Design review of a nanobody against a DUF1934 protein

The starting design was a 123-residue nanobody modelled against the DUF1934 domain-containing protein of Dubosiella newyorkensis. Every structure and outcome here came from computation, with nothing measured in an assay.

Target sequence: MTHVIVLKNLKNDEIVFQGNGEMIIEENGNWKISFQDRSRTFHYAFEEPRYVMDHKTDMAVHLEFDENEEKNGWIETVYGRIDVQVKTRFLQVMKDAIEFAYTLSIHGEEETFHFRLEYTKRSDEVCKQ

Starting nanobody: QVQLQESGGGLVQAGGSLRLSCTASGRTLSLPLMGWFRQAPGKEREFVATVRWYGGNTDYADSVKGRFTISRDNAKNTVYLQMNSLKPEDTAVYYCAATKHDFARLSAFYDYWGQGTQVTVSS

This is the structural model for those sequences.
Amino acid sequence: MTHVIVLKNLKNDEIVFQGNGEMIIEENGNWKISFQDRSRTFHYAFEEPRYVMDHKTDMAVHLEFDENEEKNGWIETVYGRIDVQVKTRFLQVMKDAIEFAYTLSIHGEEETFHFRLEYTKRSDEVCKQ
Amino acid sequence: QVQLQESGGGLVQAGGSLRLSCTASGRTLSLPLMGWFRQAPGKEREFVATVRWYGGNTDYADSVKGRFTISRDNAKNTVYLQMNSLKPEDTAVYYCAATKHDFARLSAFYDYWGQGTQVTVSS
Repeated sequence: MTHVIVLKNLKNDEIVFQGNGEMIIEENGNWKISFQDRSRTFHYAFEEPRYVMDHKTDMAVHLEFDENEEKNGWIETVYGRIDVQVKTRFLQVMKDAIEFAYTLSIHGEEETFHFRLEYTKRSDEVCKQ
Repeated sequence: QVQLQESGGGLVQAGGSLRLSCTASGRTLSLPLMGWFRQAPGKEREFVATVRWYGGNTDYADSVKGRFTISRDNAKNTVYLQMNSLKPEDTAVYYCAATKHDFARLSAFYDYWGQGTQVTVSS
């Protein structure tokens, strides 16, 4: 269940994370991925048709994605919780990756995002068959 | 504590140019994004431009792209906004802002703000 994880910001080609993570795949095809470094934790869940992102750094970020409807999310700061609107532009599920693009809206201000999360089973786990 | 001080505002005729400066003092590091917002009378504050402190990536509002240029001088802890081809619609108070968060356009996530400098563009 250990996977090689790459989280890439496609707007600027930045690698946000590269390393190992833990993936749980359910019989119905739903999955959860968790990965972390010394200062940050990341959690992603795919529960068709919902896609959920939780990041914890110096802020806690919770976003939900659905191509069919705008969702609510929130960002918790030291000054309190800020509610956000999440408009999903697309979710593209690939063999060992998901590409997702969205717009966050707060009080009339908007920002767009575009990421790819890659999750490849480690070669030593492939050999366990 | 970080303090931001803007300068360079003023009155200019349409088609003219101004250069704004913003100098950070206090803490000397860990301001990954610095940029500019503006607020016209009776309007909400809006994003203008931002620049990453390291790597130099920039972002601009569509309304100013091609006319405004943001740049930085790390040795002086200073960010500049070169404003060319100014229009009456650019009249506003311009605020320098800084954040450690990766939300370039969302003013709610900017931690530090200057007092503002007035830019007035006459027709």

Residues are numbered sequentially along each chain, without antibody numbering. The nanobody sat on the target through its third binding loop, CDR3. Its Ala104, Arg105 and Ser107 made backbone hydrogen bonds to target strand residues Glu109 and Glu111, while its Phe103 and Phe109 covered a hydrophobic patch around target Met59 and Ile75. All swaps were in the binder.

1. The first design swapped Lys100 to Val, Asp102 to Ser, Phe103 to Leu and Arg105 to Glu. Lys100 had grazed target Asp58, Asp102 had sat near like-charged Glu14, Phe103 had packed on Met59, Ile75 and Phe113, and Arg105 had held Glu111. Engineered into the starting design, these swaps greatly loosened predicted binding. No reliable pose emerged. Lost aromatic packing and a new acid beside target glutamates were both plausible causes.

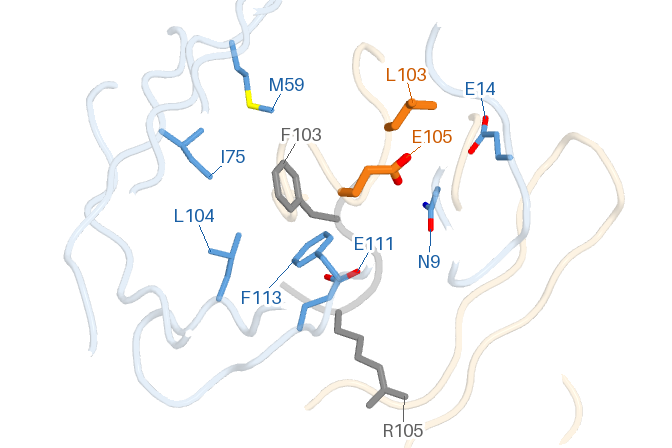
Phe103 to Leu and Arg105 to Glu overlaid on the earlier pose near target Met59, Ile75 and Glu111, with old side chains gray, new ones orange and target residues blue. Only one of the repeated predictions is pictured each time, with dashes for its possible hydrogen bonds; some don't hold up in repeat predictions, and the text doesn't count them.

2. His101, which rested on target Met59, was swapped to Trp. The prediction was a far looser binder than the starting design. The model could not place it confidently, perhaps because the indole was too bulky.

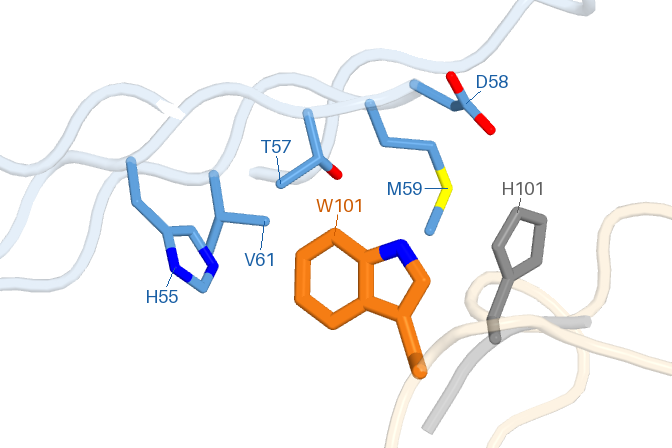
His101 to Trp beside target Asp58 and Met59.

3. Phe109, which lay across target Met59, Ile75, Thr77, Ile82 and Ile106, was swapped to Leu. With Leu in place, the target was predicted to be engaged better, and this design became the current lead. Leu109 touched only target Ile75 and Ile106. Reduced contact did not explain the gain, though a smaller side chain may have let the loop settle.

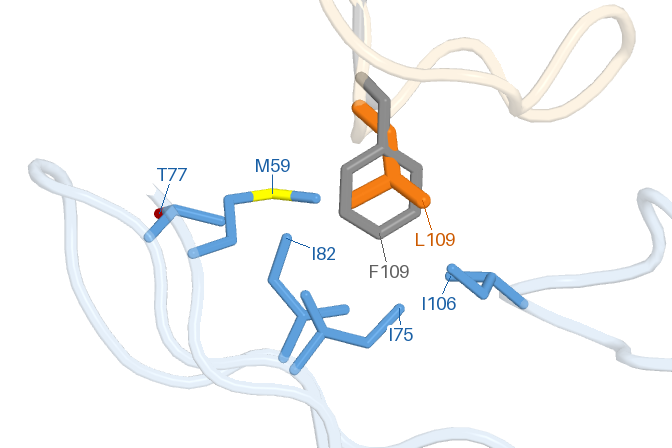
Phe109 to Leu among target Ile75, Ile82 and Ile106.

4. Phe103, now packed on target Met59, Ile75, Leu104 and Phe113, was swapped to Leu alone. For this binder, the swap severely hindered predicted binding. No dependable pose remained, suggesting that this patch needed the ring's broad surface and that the same swap could have accounted for design 1.

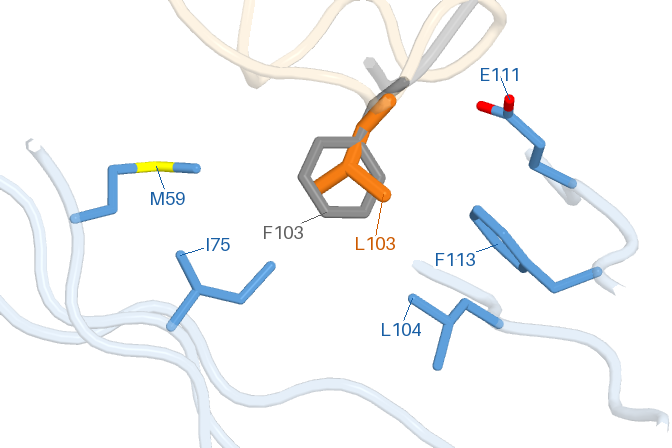
Phe103 to Leu against target Met59, Ile75 and Phe113.

5. Ser107, hydrogen-bonded to target Glu109 through backbone and side chain, was swapped to Thr. Introduced into the current lead, Thr loosened predicted binding. Both bonds survived, so the contacts left the loss unexplained.

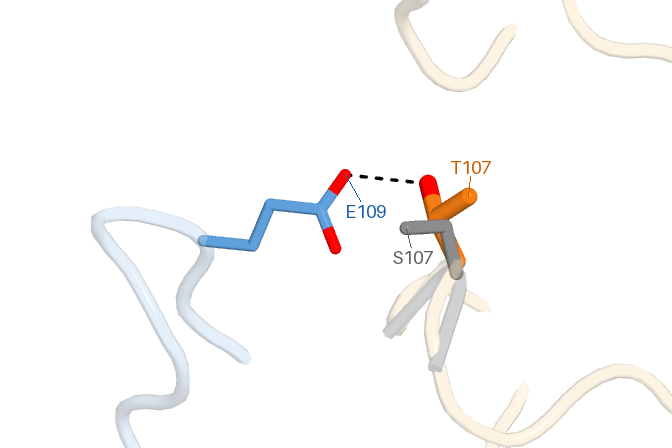
Ser107 to Thr beside target Glu109.

6. This design swapped Arg52 to His in CDR2, with Arg105 to His, Leu106 to Arg and Leu109 back to Phe. Arg52 had brushed target Asn12, Arg105 had held Glu111, Leu106 had packed on Ile106 and Glu109 through Glu111, and Leu109 on Ile75 and Ile106. The computed result was much looser binding than the current lead's. The pose became uncertain. Charge at binder position 106 may have spoiled nonpolar packing, but that swap was not isolated.

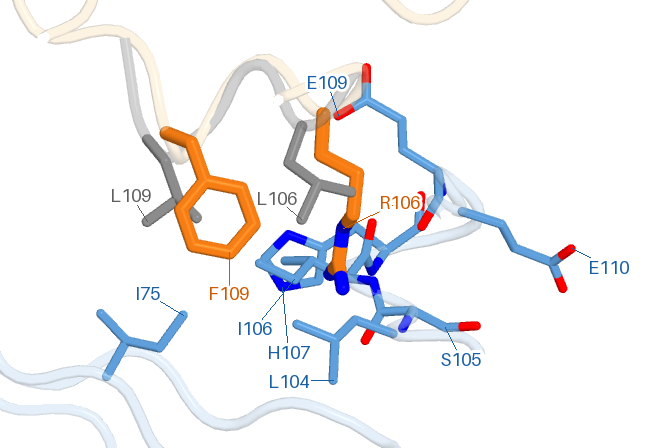
Leu106 to Arg and Leu109 to Phe overlaid on the earlier pose near target Ile75, Ile106 and Glu110.

7. The swaps were Asp102 to Val, Phe103 to Leu, Ala104 to Asn and Ser107 to Tyr. The old residues had, respectively, neighboured target Glu14, covered the hydrophobic patch, bonded to Glu111 and bonded to Glu109. With these in place, modelled engagement was far worse than the current lead's. No convincing pose was found. Leu103 had already been enough to cause that, so little could be learned about the others.

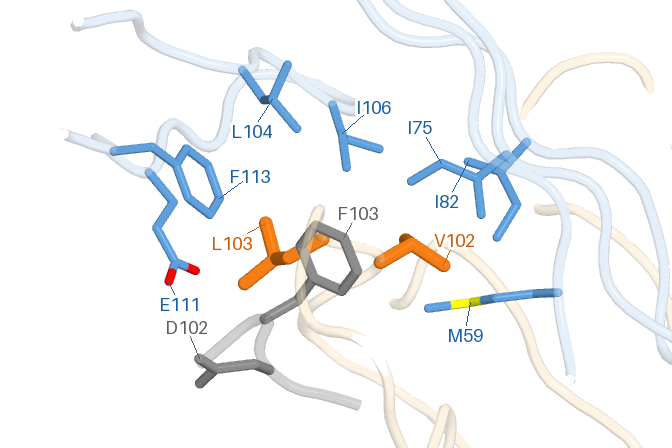
Phe103 to Leu and Asp102 to Val near target Met59, Ile75 and Phe113.

8. Leu106, lying against target Ile106 and Glu109 through Glu111, was swapped to Tyr. This sharply hindered predicted binding. The nanobody had no settled pose; possibly the hydroxyl found no partner in a partly nonpolar site.

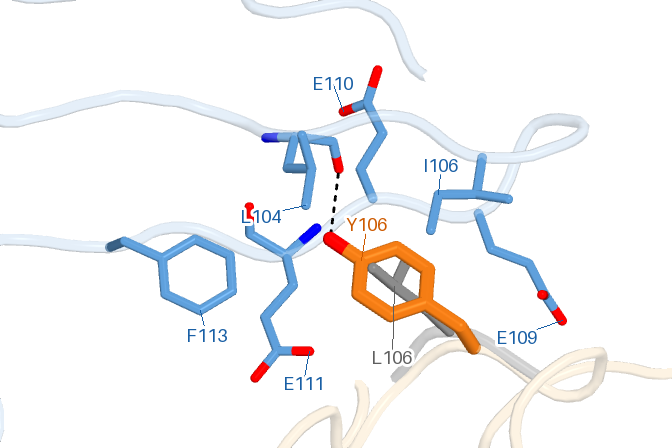
Leu106 to Tyr near target Leu104, Ile106 and Glu110.

9. This design swapped Arg52 to Thr, Phe103 to Glu, Ala104 to Tyr and Ala108 to Ile. Arg52 had skimmed target Asn12, Phe103 had filled the hydrophobic patch, Ala104 had bonded to Glu111, and Ala108 had just reached Ile82, Ile106 and Glu109. Built into the current lead, the set greatly loosened predicted binding. The model offered no trustworthy pose. A carboxylate in the hydrophobic patch was the likeliest of several possible causes.

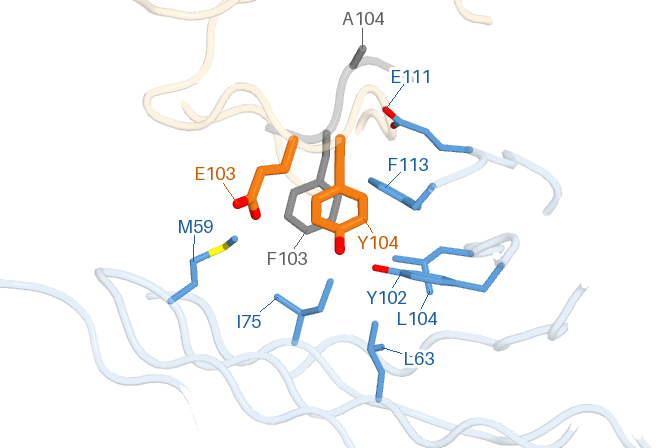
Phe103 to Glu and Ala104 to Tyr overlaid on the earlier pose near target Ile75, Glu111 and Phe113.

10. The swaps were His101 to Leu, Arg105 to Tyr, Ser107 to Arg and Leu109 to Val. His101 had bonded to target Asp58 and touched Met59, Arg105 and Ser107 had held Glu111 and Glu109, and Leu109 had met Ile75 and Ile106. The prediction was a much looser binder than the current lead. Its placement was unreliable, perhaps because several anchors changed at once.

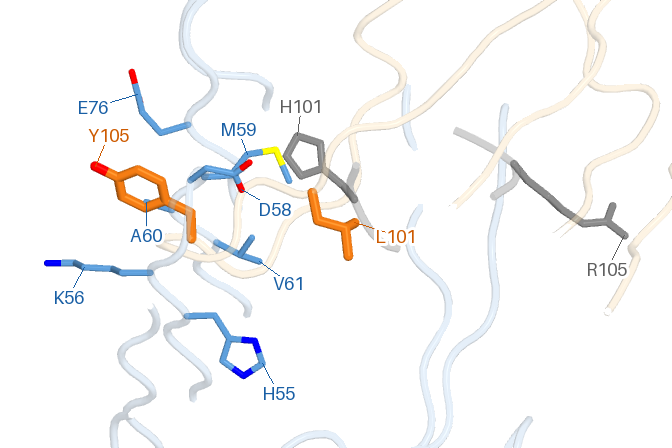
Arg105 to Tyr and His101 to Leu overlaid on the earlier pose near target Asp58 and Met59.

11. Asn57, a CDR2 residue in faint contact with target Asn12, was swapped to His. With His in place, the target was predicted to be engaged about as well as by the current lead, which was kept. His57 made no lasting contact, suggesting a peripheral position.

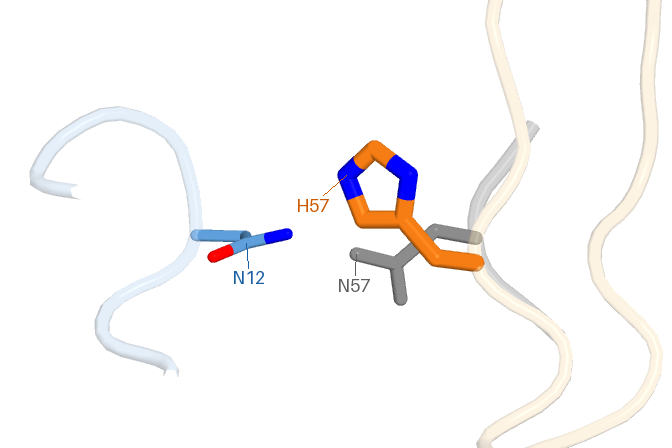
Asn57 to His near target Asn12.

12. This design swapped Leu33 to Tyr in CDR1, Gly55 to Asn in CDR2, Ser107 to Thr and Ala108 to Leu. Leu33 and Gly55 had made no steady contact, Ser107 had bonded to target Glu109, and Ala108 had grazed Ile82, Ile106 and Glu109. Together the swaps helped predicted binding, and all were carried into the current lead. Tyr33 hydrogen-bonded to target Asn12, Asn55 bonded to Glu14 and the Asn12 backbone, and Arg52 now packed on Asn12. Thr107 kept both bonds, and Leu108 packed on target Ile82, while Leu109 lost its packing. The new polar foothold probably contributed, and Thr107, unfavorable alone, may simply have come along.

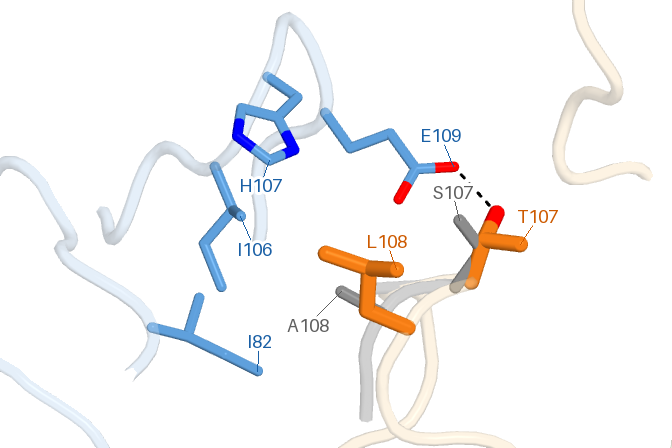
Ala108 to Leu and Ser107 to Thr near target Ile82 and Glu109.

13. Pro32, a CDR1 residue without steady target contact, was swapped to Asn. Engineered into the current lead, it roughly preserved predicted binding and was not kept. Asn32 also stayed clear of the target. Binder Arg52 and Asn55 lost their contacts with target Asn12, which suggested those were not individually essential.

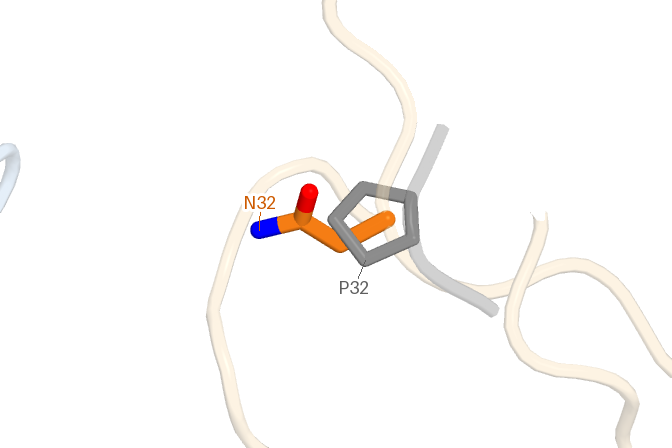
Pro32 to Asn, with no target residue close enough to draw.

14. The swaps were Leu29 to Phe in CDR1, Tyr54 to Ser in CDR2, His101 to Asn and Leu106 to Phe. Leu29 had made no steady contact, Tyr54 had brushed target Glu14, His101 had engaged Asp58 and Met59, and Leu106 had packed on Ile106 and Glu109 through Glu111. The prediction was a tighter binder, which became the current lead. Ser54 hydrogen-bonded to target Glu14, Phe106 additionally reached Leu104, and Phe103 gained Val61. Asn101 kept target Met59 without the Asp58 bond, and Phe29 stayed off the interface. Wider packing and the new bond probably helped, though no swap was isolated.

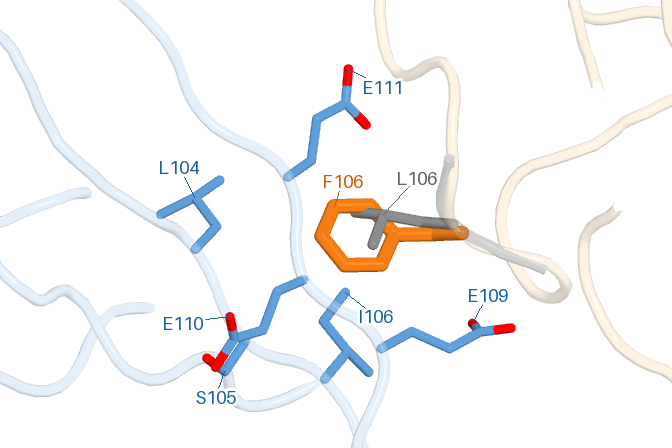
Leu106 to Phe near target Leu104, Ile106 and Glu110.

15. This design swapped Tyr33 to Ala, Arg52 to Lys, Ala104 to Lys and Leu108 to Asn. Tyr33 had bonded to target Asn12, Arg52 had packed on Asn12 and Glu14 and salt-bridged the latter, Ala104 had bonded to Glu111, and Leu108 had covered Ile82. With these in place, modelled engagement was far worse than the current lead's. Lys52 kept the salt bridge, Lys104 kept the backbone bond, and Phe103 picked up target Leu104. However, positions 33 and 52 let go of target Asn12, Ser54 lost Glu14, and Asn108 left Ile82. Those combined losses probably explained the drop.

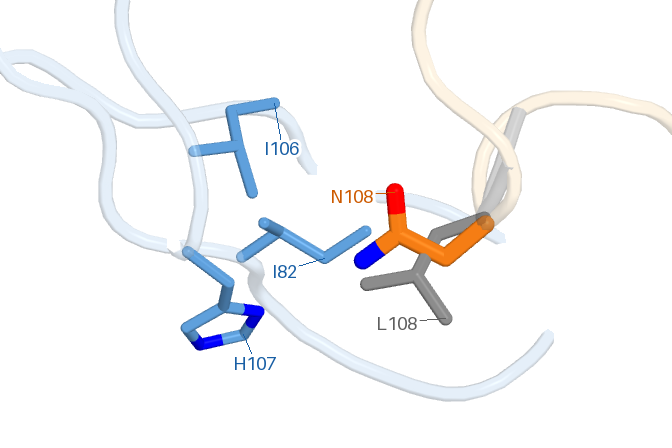
Leu108 to Asn near target Ile82, Ile106 and His107.

16. The swaps were Tyr33 to Phe, Asn55 to Leu, Arg105 to Ser and Phe106 to Pro. Tyr33 had bonded to target Asn12, Asn55 to Asn12 and Glu14, and Arg105 to Glu110 and Glu111, while Phe106 had packed from Leu104 to Glu111. For this binder, the set greatly hindered predicted binding. No credible pose remained. Side-chain hydrogen bonds were removed, and proline may have distorted the backbone that paired with the target strand.

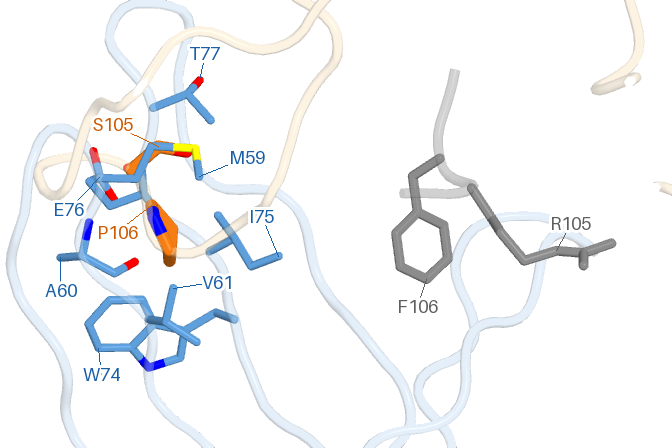
Phe106 to Pro and Arg105 to Ser overlaid on the earlier pose, with target Met59, Ile75 and Thr77.

Design 14, which included the swaps from designs 3 and 12, was the best overall. Its modelled interface was confident, and its predicted binding was far better than the starting design's.

Final nanobody: QVQLQESGGGLVQAGGSLRLSCTASGRTFSLPYMGWFRQAPGKEREFVATVRWSNGNTDYADSVKGRFTISRDNAKNTVYLQMNSLKPEDTAVYYCAATKNDFARFTLLYDYWGQGTQVTVSS

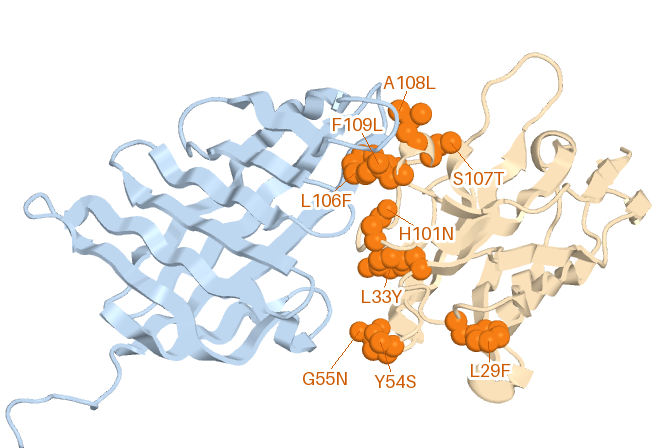
The final complex, with the target pale blue, the binder pale orange and side chains that differ from the start as orange spheres.

The predictions favored a CDR3 whose positions 104, 105 and 107 bonded through the backbone to target Glu109 and Glu111, with Arg105 also reaching Glu110. Beside that strand they favored nonpolar side chains: Phe103 on target Met59, Val61, Ile75 and Phe113, Phe or Leu at binder position 106 against target Ile106, and Leu108 on Ile82. Leu was preferred to Phe at binder position 109. Target Asn12 and Glu14 suited polar partners, namely binder Tyr33, Arg52, Ser54 and Asn55, though that evidence came from grouped swaps. The clearest things to avoid in the binder were Leu at 103, Trp at 101 and Tyr at 106, with a smaller predicted cost for Thr at 107 on its own. Charge at 103 or 106 and proline at 106 also looked unfavorable, but were seen only in combination.